# Fitting a helical minibinder to a MarR/EmrR family regulator

This site posed a problem of mixed chemistry. One stretch of the target, a MarR/EmrR family transcriptional regulator from Pseudomonadota, bristled with arginines, while another offered leucines and aromatic rings. The 93-residue binder had to meet both, mostly with its long first helix. All structures and binding effects described here came from computational prediction, with no laboratory measurement.

Target sequence: MPDVNKTVLRLDRFLPYRLSVLANRISRSLADQYQAEFGISRPQWRVLAVLGETDNLSANDLVDRTAMDKVAVSRAVSGLVNKQLINQSDDKKDKRRSRLSLTPKGLQIYAAIVPAALSFQQNLLANLSAEDIHHLDAILEKLGN

Starting binder: DDDDKEEEEEAEFIVDDLFEDLFDLKFILPFFIKEAKKRGSSVLPELIKMEEFVYELREFLEDNYDDMPIEEFEKMRKEVAEVSEELKELFEQ

Here is the predicted structure of the unmutated complex.
Amino acid sequence: MPDVNKTVLRLDRFLPYRLSVLANRISRSLADQYQAEFGISRPQWRVLAVLGETDNLSANDLVDRTAMDKVAVSRAVSGLVNKQLINQSDDKKDKRRSRLSLTPKGLQIYAAIVPAALSFQQNLLANLSAEDIHHLDAILEKLGN
Amino acid sequence: DDDDKEEEEEAEFIVDDLFEDLFDLKFILPFFIKEAKKRGSSVLPELIKMEEFVYELREFLEDNYDDMPIEEFEKMRKEVAEVSEELKELFEQ
Repeated sequence: MPDVNKTVLRLDRFLPYRLSVLANRISRSLADQYQAEFGISRPQWRVLAVLGETDNLSANDLVDRTAMDKVAVSRAVSGLVNKQLINQSDDKKDKRRSRLSLTPKGLQIYAAIVPAALSFQQNLLANLSAEDIHHLDAILEKLGN
Repeated sequence: DDDDKEEEEEAEFIVDDLFEDLFDLKFILPFFIKEAKKRGSSVLPELIKMEEFVYELREFLEDNYDDMPIEEFEKMRKEVAEVSEELKELFEQ
């Protein structure tokens, strides 16, 4: 007979799986705030959010900051350029390092989504005490290293 | 045509979701494989097949996302969901 404790990986106790499921649930629920209204996919929102925080980045900067698949970043950038929400400027020294920045329209959409995203976060955390939130922050910091 | 534009937007969302779902599986499967090897688990061959399938599907998607009807993306979405469900079933009990 196999030893249950030696041969079974319990998914409800396996942290990488639990974090993936939770992150996906949260991400999809947040998308309800913007996807139908603005026609923005989840990867497109992540790119807008990063550029809203720090403008004038390369595609490689976006890959690093979003921790997304490179093709997903490329698709999101292309979609946002086609929607005229971001600009891609020339880099005469290296075409691969073109700079990406929000257009006025992109900034308006970003600014429209931010309050809903912050309200969503407030509701997500509503059942947590300030102490719970502090511990969660500390734990995420330790795991991210 | 408005119908064509709506279908293109739906396909865009499905393809973006597929890349994200495949990336998530690509991220998590190595943790399962590492643990299965450590324990000598009998599920290791199935996990390796899942990892190969996820890799192949992601490469196929990268090569073909501009050149497929939306029905193929819906089929792929179901296949990805099946991998996730099979992973869950391997470790429940």

Every substitution was in the binder, and each mutant was built on the running best.

## Both ends of helix 1

The first mutant combined V15->I, I28->L and F32->L. V15 had rested against target R75, I28 against target Y17, and F32 against target L9, L11, F14 and Y17. Applied to the starting design, the set was predicted to favor binding, and it became the running best. I15 kept target R75, L28 added target P16, and L32 retained only target L11 and F14. The leucines may have fitted this nonpolar patch more comfortably, though no substitution was isolated.

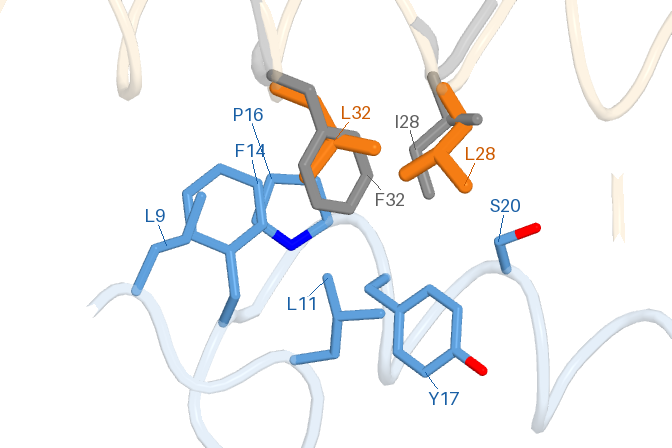
F32->L and I28->L near target L11, F14, P16 and Y17, with old side chains gray, new ones orange and target residues blue. Throughout, dashed lines are the polar contacts of just the one model drawn; the description keeps to bonds found in a majority of the models.

Next came E12->R, F23->V, L28->P and F91->L. E12 had hydrogen-bonded to target Q44 and paired with target K83. F23 had touched target M68 and D69, L28 target P16 and Y17, and F91 target L9 and L11. With these changes, the binder ranked far below the running best in predicted binding. No reliable placement emerged. A mid-helix proline and a positive charge facing target K83 were both plausible causes.

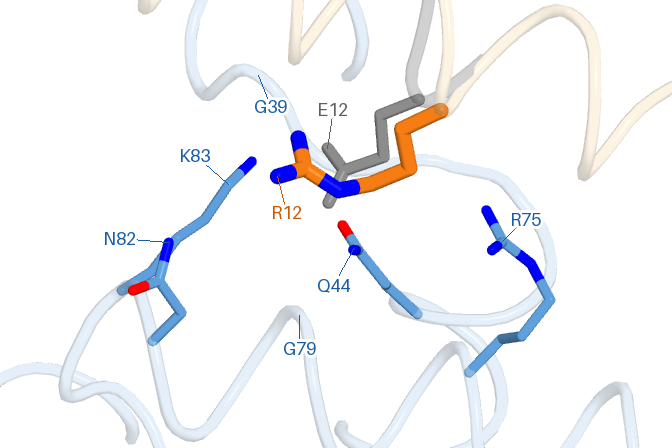
E12->R beside target Q44, R75 and K83.

D16->N removed the charge from a residue that had hydrogen-bonded to target S41, leaned on target P43 and formed a salt bridge with target R75. Relative to the running best, it weakened the modelled association. N16 kept only the contact with target P43, and binder E12 lost its partners too. Since the shape hardly changed, the carboxylate itself probably anchored this polar network.

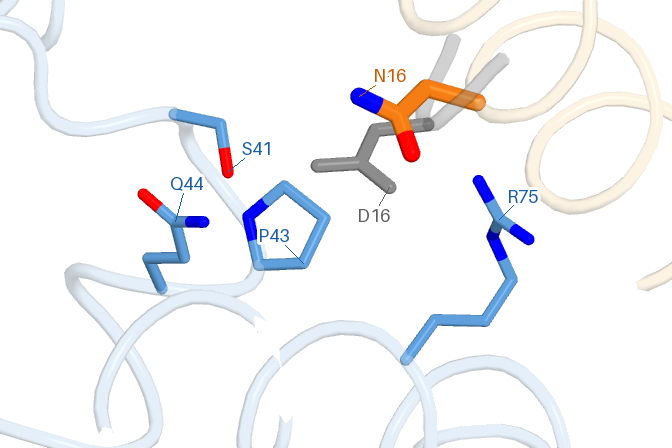
D16->N among target S41, P43, Q44 and R75.

E12->D, Y65->Q and K88->I were tried together. E12 had bound target Q44 and K83, Y65 had lain against target V71 and R75, and K88 had grazed target L11 and Y17. In computed binding, this was neither a gain nor a loss, and it was not kept. D12 switched to a salt bridge with target R75, Q65 hydrogen-bonded to the same arginine, and I88 remained peripheral. The new polar contacts may have offset those surrendered.

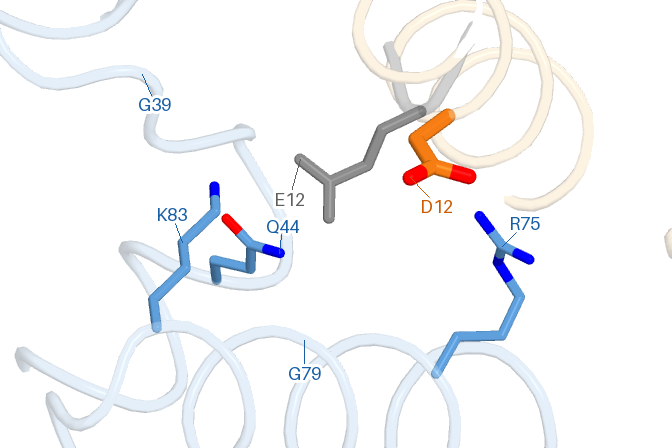
E12->D near target Q44, R75 and K83.

Another mutant carried F13->H, D17->N and R39->E. F13 had covered target Q35, G39, I40 and S41, and D17 had paired with target R42. Binder R39 had hydrogen-bonded to the backbone of target N5, K6 and V8. In this variant, the predicted hold on the target was weaker. H13 and N17 found no lasting partner, and E39 only brushed target T7. Losses at both ends of the helix probably contributed, in unknown shares.

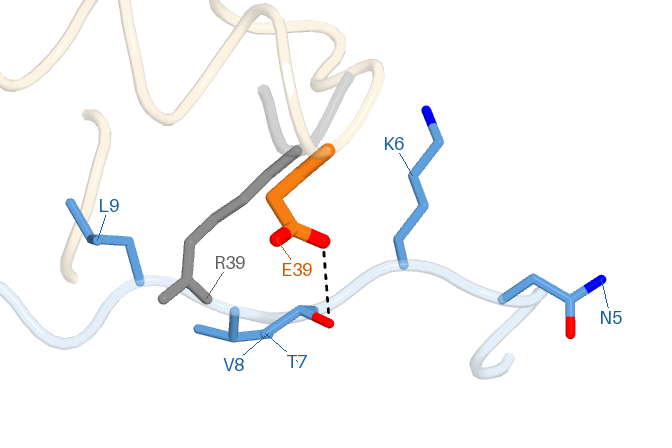
R39->E alongside target N5 through L9.

E12->M, I15->R, D16->I and E35->T followed. E12 and D16 had formed salt bridges with target K83 and R75, respectively. I15 had also touched target R75, and E35 had rested on target L9 and F14. Applied to the running best, the combination was predicted to disfavor binding strongly. The binder could not be placed with confidence. Removing both acids while putting an arginine next to target R75 likely spoiled the charge match.

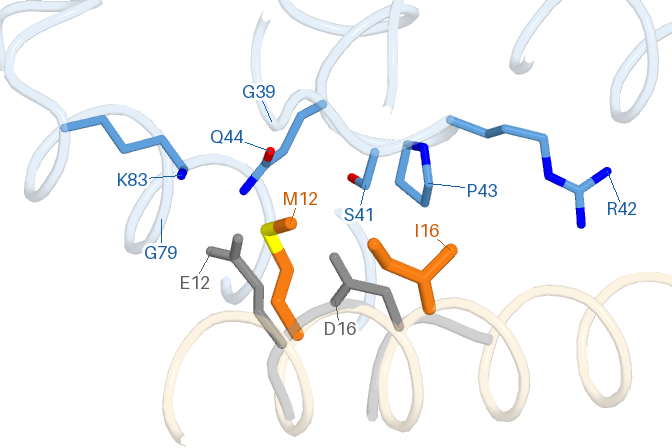
D16->I and E12->M near target S41, P43, Q44 and K83.

## The middle of helix 1 and its neighbors

E20->I replaced an acid that had lain against target R42 and P43 and formed a salt bridge with target R46. With it, the binder ranked above the running best in predicted binding and took its place. I20 nestled against all those residues, while binder D21 gained a salt bridge to target R42. An arginine has a hydrocarbon stem as well as a charged tip, and those stems, with the proline, apparently made a good seat for isoleucine.

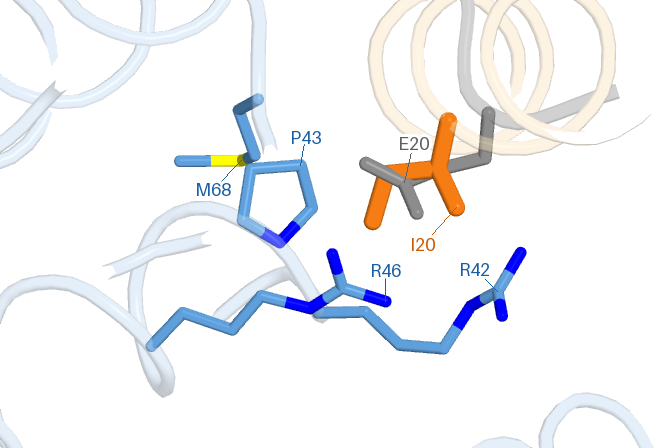
E20->I beside target R42, P43, R46 and M68.

The next mutant combined F13->I, F23->Q, F31->V and E56->D. F13 had covered target Q35, G39, I40 and S41, F23 target A67 and D69, and F31 target F14 and P16. E56 had no persistent target contact. Relative to the running best, the set strengthened the modelled association and was carried forward. I13 gave up only target I40, V31 kept its partners, and D56 stayed clear. Q23 hydrogen-bonded to the backbone of target A67 and D69 and lay against target M68. Satisfying that loop's backbone was an appealing explanation, though it was not tested alone.

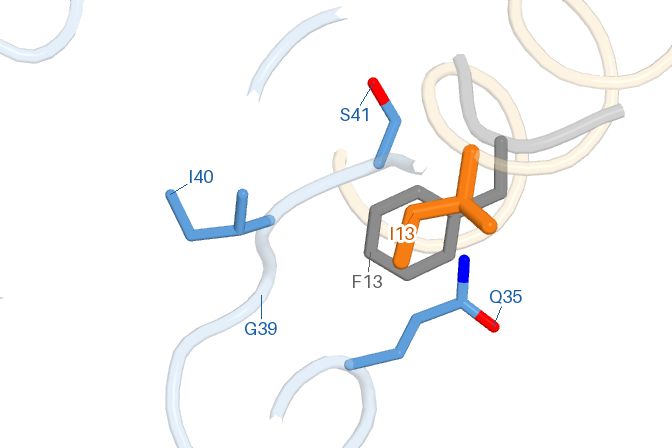
F13->I against target Q35, G39, I40 and S41.

## The target's N-terminal segment

A11->R, R39->Q and E62->K came next. A11 had made no regular target contact, binder R39 had hydrogen-bonded to the backbone of target N5 and V8, and E62 had touched target V71. In expected binding, this was a step backward from the running best. Neither R11 nor K62 engaged the target, and Q39 merely skimmed target K6 through L9. Added positive charge near a basic surface could have hurt, as could the lost contacts.

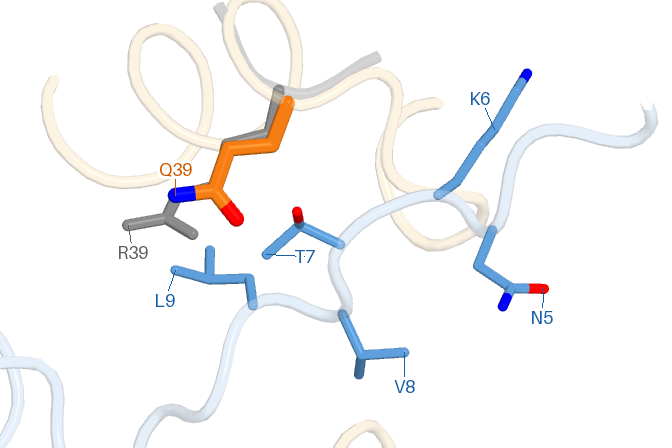
R39->Q near target N5, K6, V8 and L9.

R39->Q was then tried alone, replacing the same backbone-binding arginine. In this variant, the predicted hold was essentially unchanged, and the running best stood. Q39 again made only glancing contact, with target T7, V8 and L9. The arginine's hydrogen bonds thus seemed dispensable, which pointed to A11->R, E62->K or both in the preceding loss.

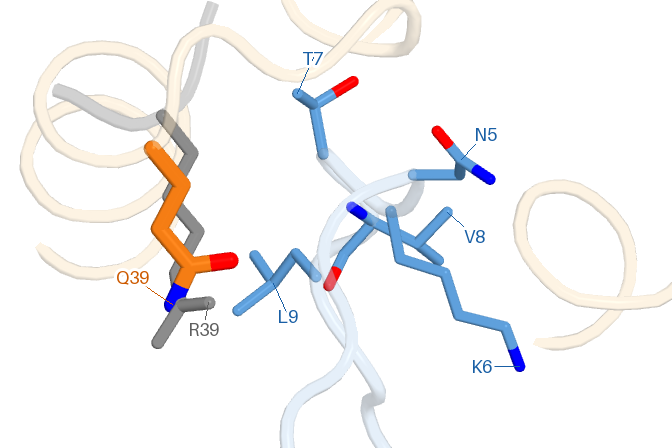
R39->Q alongside target N5 through L9.

R39->Q was also combined with E12->N and Q23->Y. E12 had bound target Q44 and K83, and Q23 the backbone of target A67 and D69. Applied to the running best, the trio was predicted to disfavor binding. N12 hydrogen-bonded to target R75 without a salt bridge, Y23 touched the loop without hydrogen bonds, and Q39 stayed marginal. Since R39->Q alone had been neutral, the cost probably lay at position 12, 23 or both.

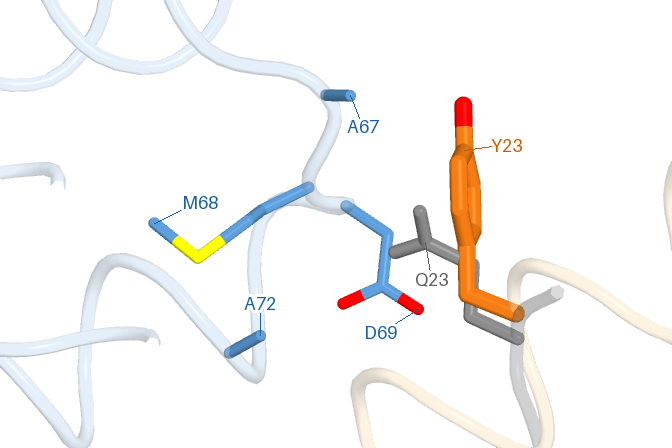
Q23->Y beside target A67, M68 and D69.

S41->H enlarged a binder loop residue that had only grazed target T7 and L9. With it, the binder ranked alongside the running best in predicted binding, and the serine stayed. H41 settled against target V8 and L9, while binder I13 lost target G39. Extra contact at this edge apparently bought little.

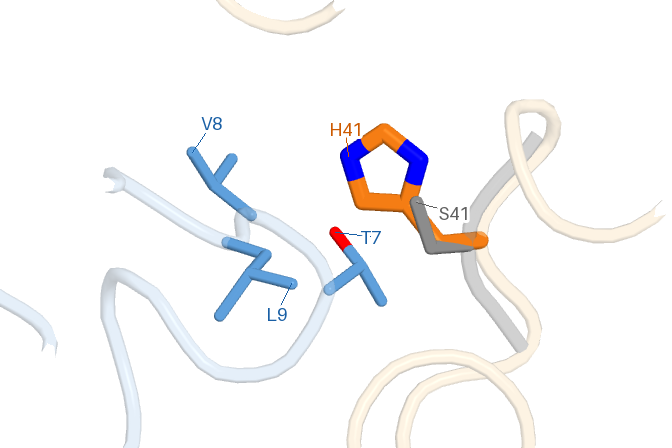
Binder S41->H near target T7, V8 and L9.

## Helix 3 and the flanking contacts

I70->L, V80->S and K88->P all fell in helix 3. I70 and V80 had no sustained target contact, and K88 had brushed target Y17. Relative to the running best, they strengthened the computed association and were adopted. L70 and S80 remained out of contact, and P88 grazed target L11 and Y17. Farther away, binder D17 gained hydrogen bonds to target Q35 and the backbone of target R42. The local contacts did not explain the gain, so a subtle reseating of the helices was only a guess.

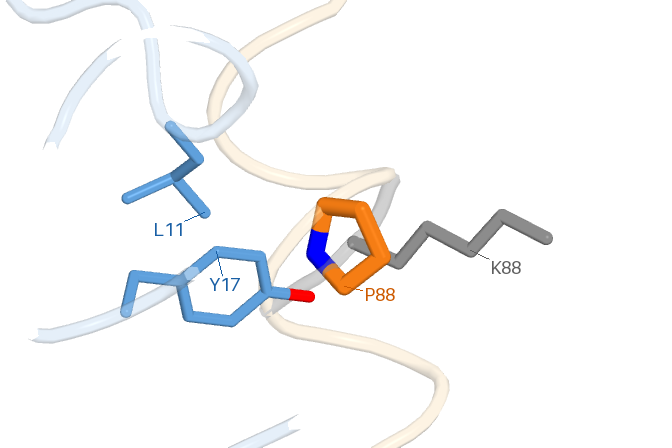
K88->P near target L11 and Y17.

I13->T, D24->E, S41->H and E62->L were then combined. I13 had touched target Q35, G39 and S41, and E62 target V71. D24 had skimmed target N24, and binder S41 target T7. In predicted binding, this was a large step backward. T13 lost target G39, E24 remained marginal, L62 kept target V71, and H41 added a hydrogen bond to the backbone of target T7. These modest changes did not account for so large a fall.

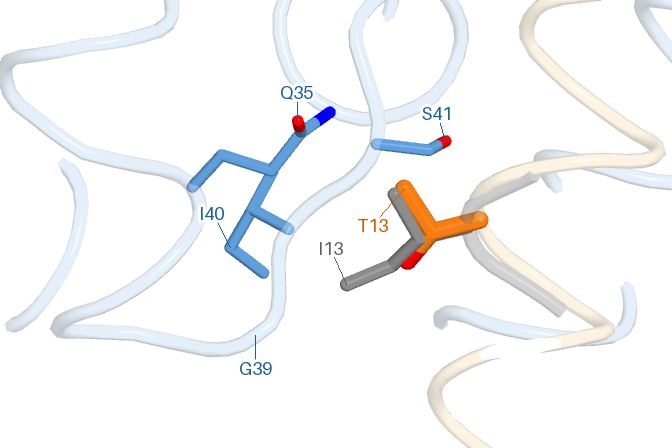
I13->T beside target Q35, G39, I40 and S41.

D24->E appeared again with E62->S, L87->Q and F91->L. D24 had grazed target N24 and E62 had touched target V71, while L87 had rested on target Y17 and F91 on target L9 and L11. In this variant, the modelled hold was much weaker. The binder shifted on the target, Q87 and L91 lost contact, and E24 and S62 touched only lightly. Losing helix 3's nonpolar support was a likely cause, although this mutant also shared changes at positions 24 and 62 with the preceding one.

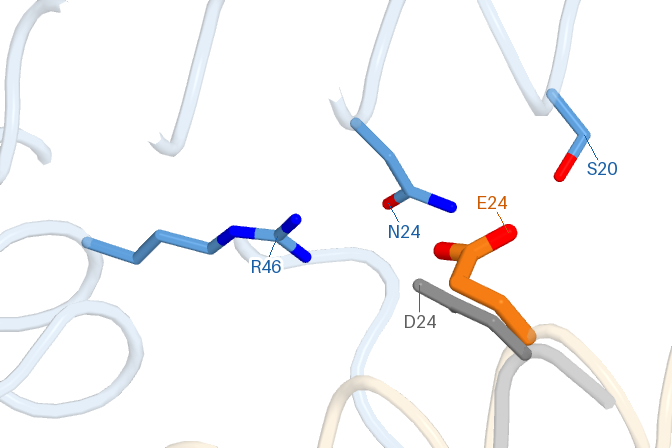
D24->E near target S20, N24 and R46.

P88->V replaced the proline that had brushed target L11 and Y17. Applied to the running best, it was predicted to disfavor binding. V88 grazed only target Y17. Such faint contacts explained little, and proline's effect on the backbone near the helix end may have mattered more.

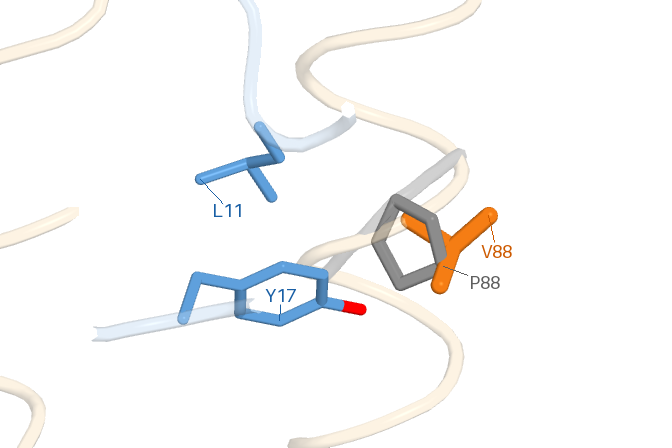
P88->V near target L11 and Y17.

## The assembled interface

The best design overall carried V15->I, I28->L, F32->L, E20->I, F13->I, F23->Q, F31->V, E56->D, I70->L, V80->S and K88->P. Its interface was modelled with confidence, and its predicted binding was far better than the starting design's.

Final binder: DDDDKEEEEEAEIIIDDLFIDLQDLKFLLPVLIKEAKKRGSSVLPELIKMEEFVYDLREFLEDNYDDMPLEEFEKMRKESAEVSEELPELFEQ

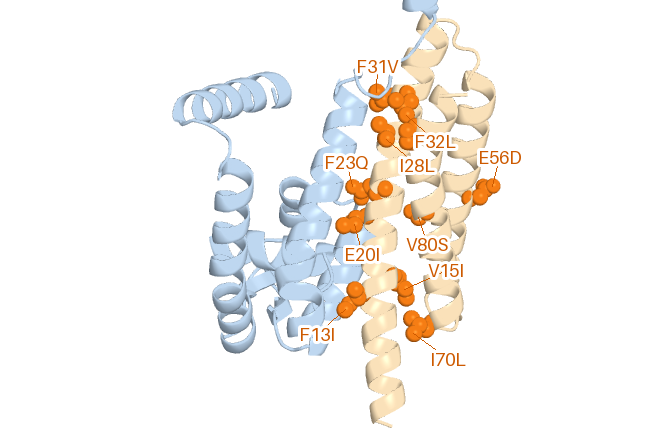
The final complex, with the target pale blue, the binder pale orange and side chains that differ from the start as orange spheres.

The predictions favored acids facing the target's basic stretch: binder D16 at target S41 and R75, E12 at target Q44 and K83, and D17 and D21 around target R42. D16 had the most direct support. Among these charges, they preferred nonpolar isoleucine at binder position 20, over target R42 and P43. The best design also placed I13, I15 and F19 against this stretch, and the hydrogen-bonding Q23 against the backbone of target A67 and D69.

On the patch formed by target L9, L11, F14, P16 and Y17, the favored design used aliphatic L28, V31 and L32, backed by L87 and F91. Proline beat valine at binder position 88, whereas binder positions 39 and 41 tolerated glutamine and histidine, respectively.

The predictions argued against neutralizing binder D16. Less certainly, because these changes came in groups, they argued against adding positive charge near the target's basic residues, putting proline in the middle of helix 1, lengthening D24, replacing E62, or giving up L87 and F91.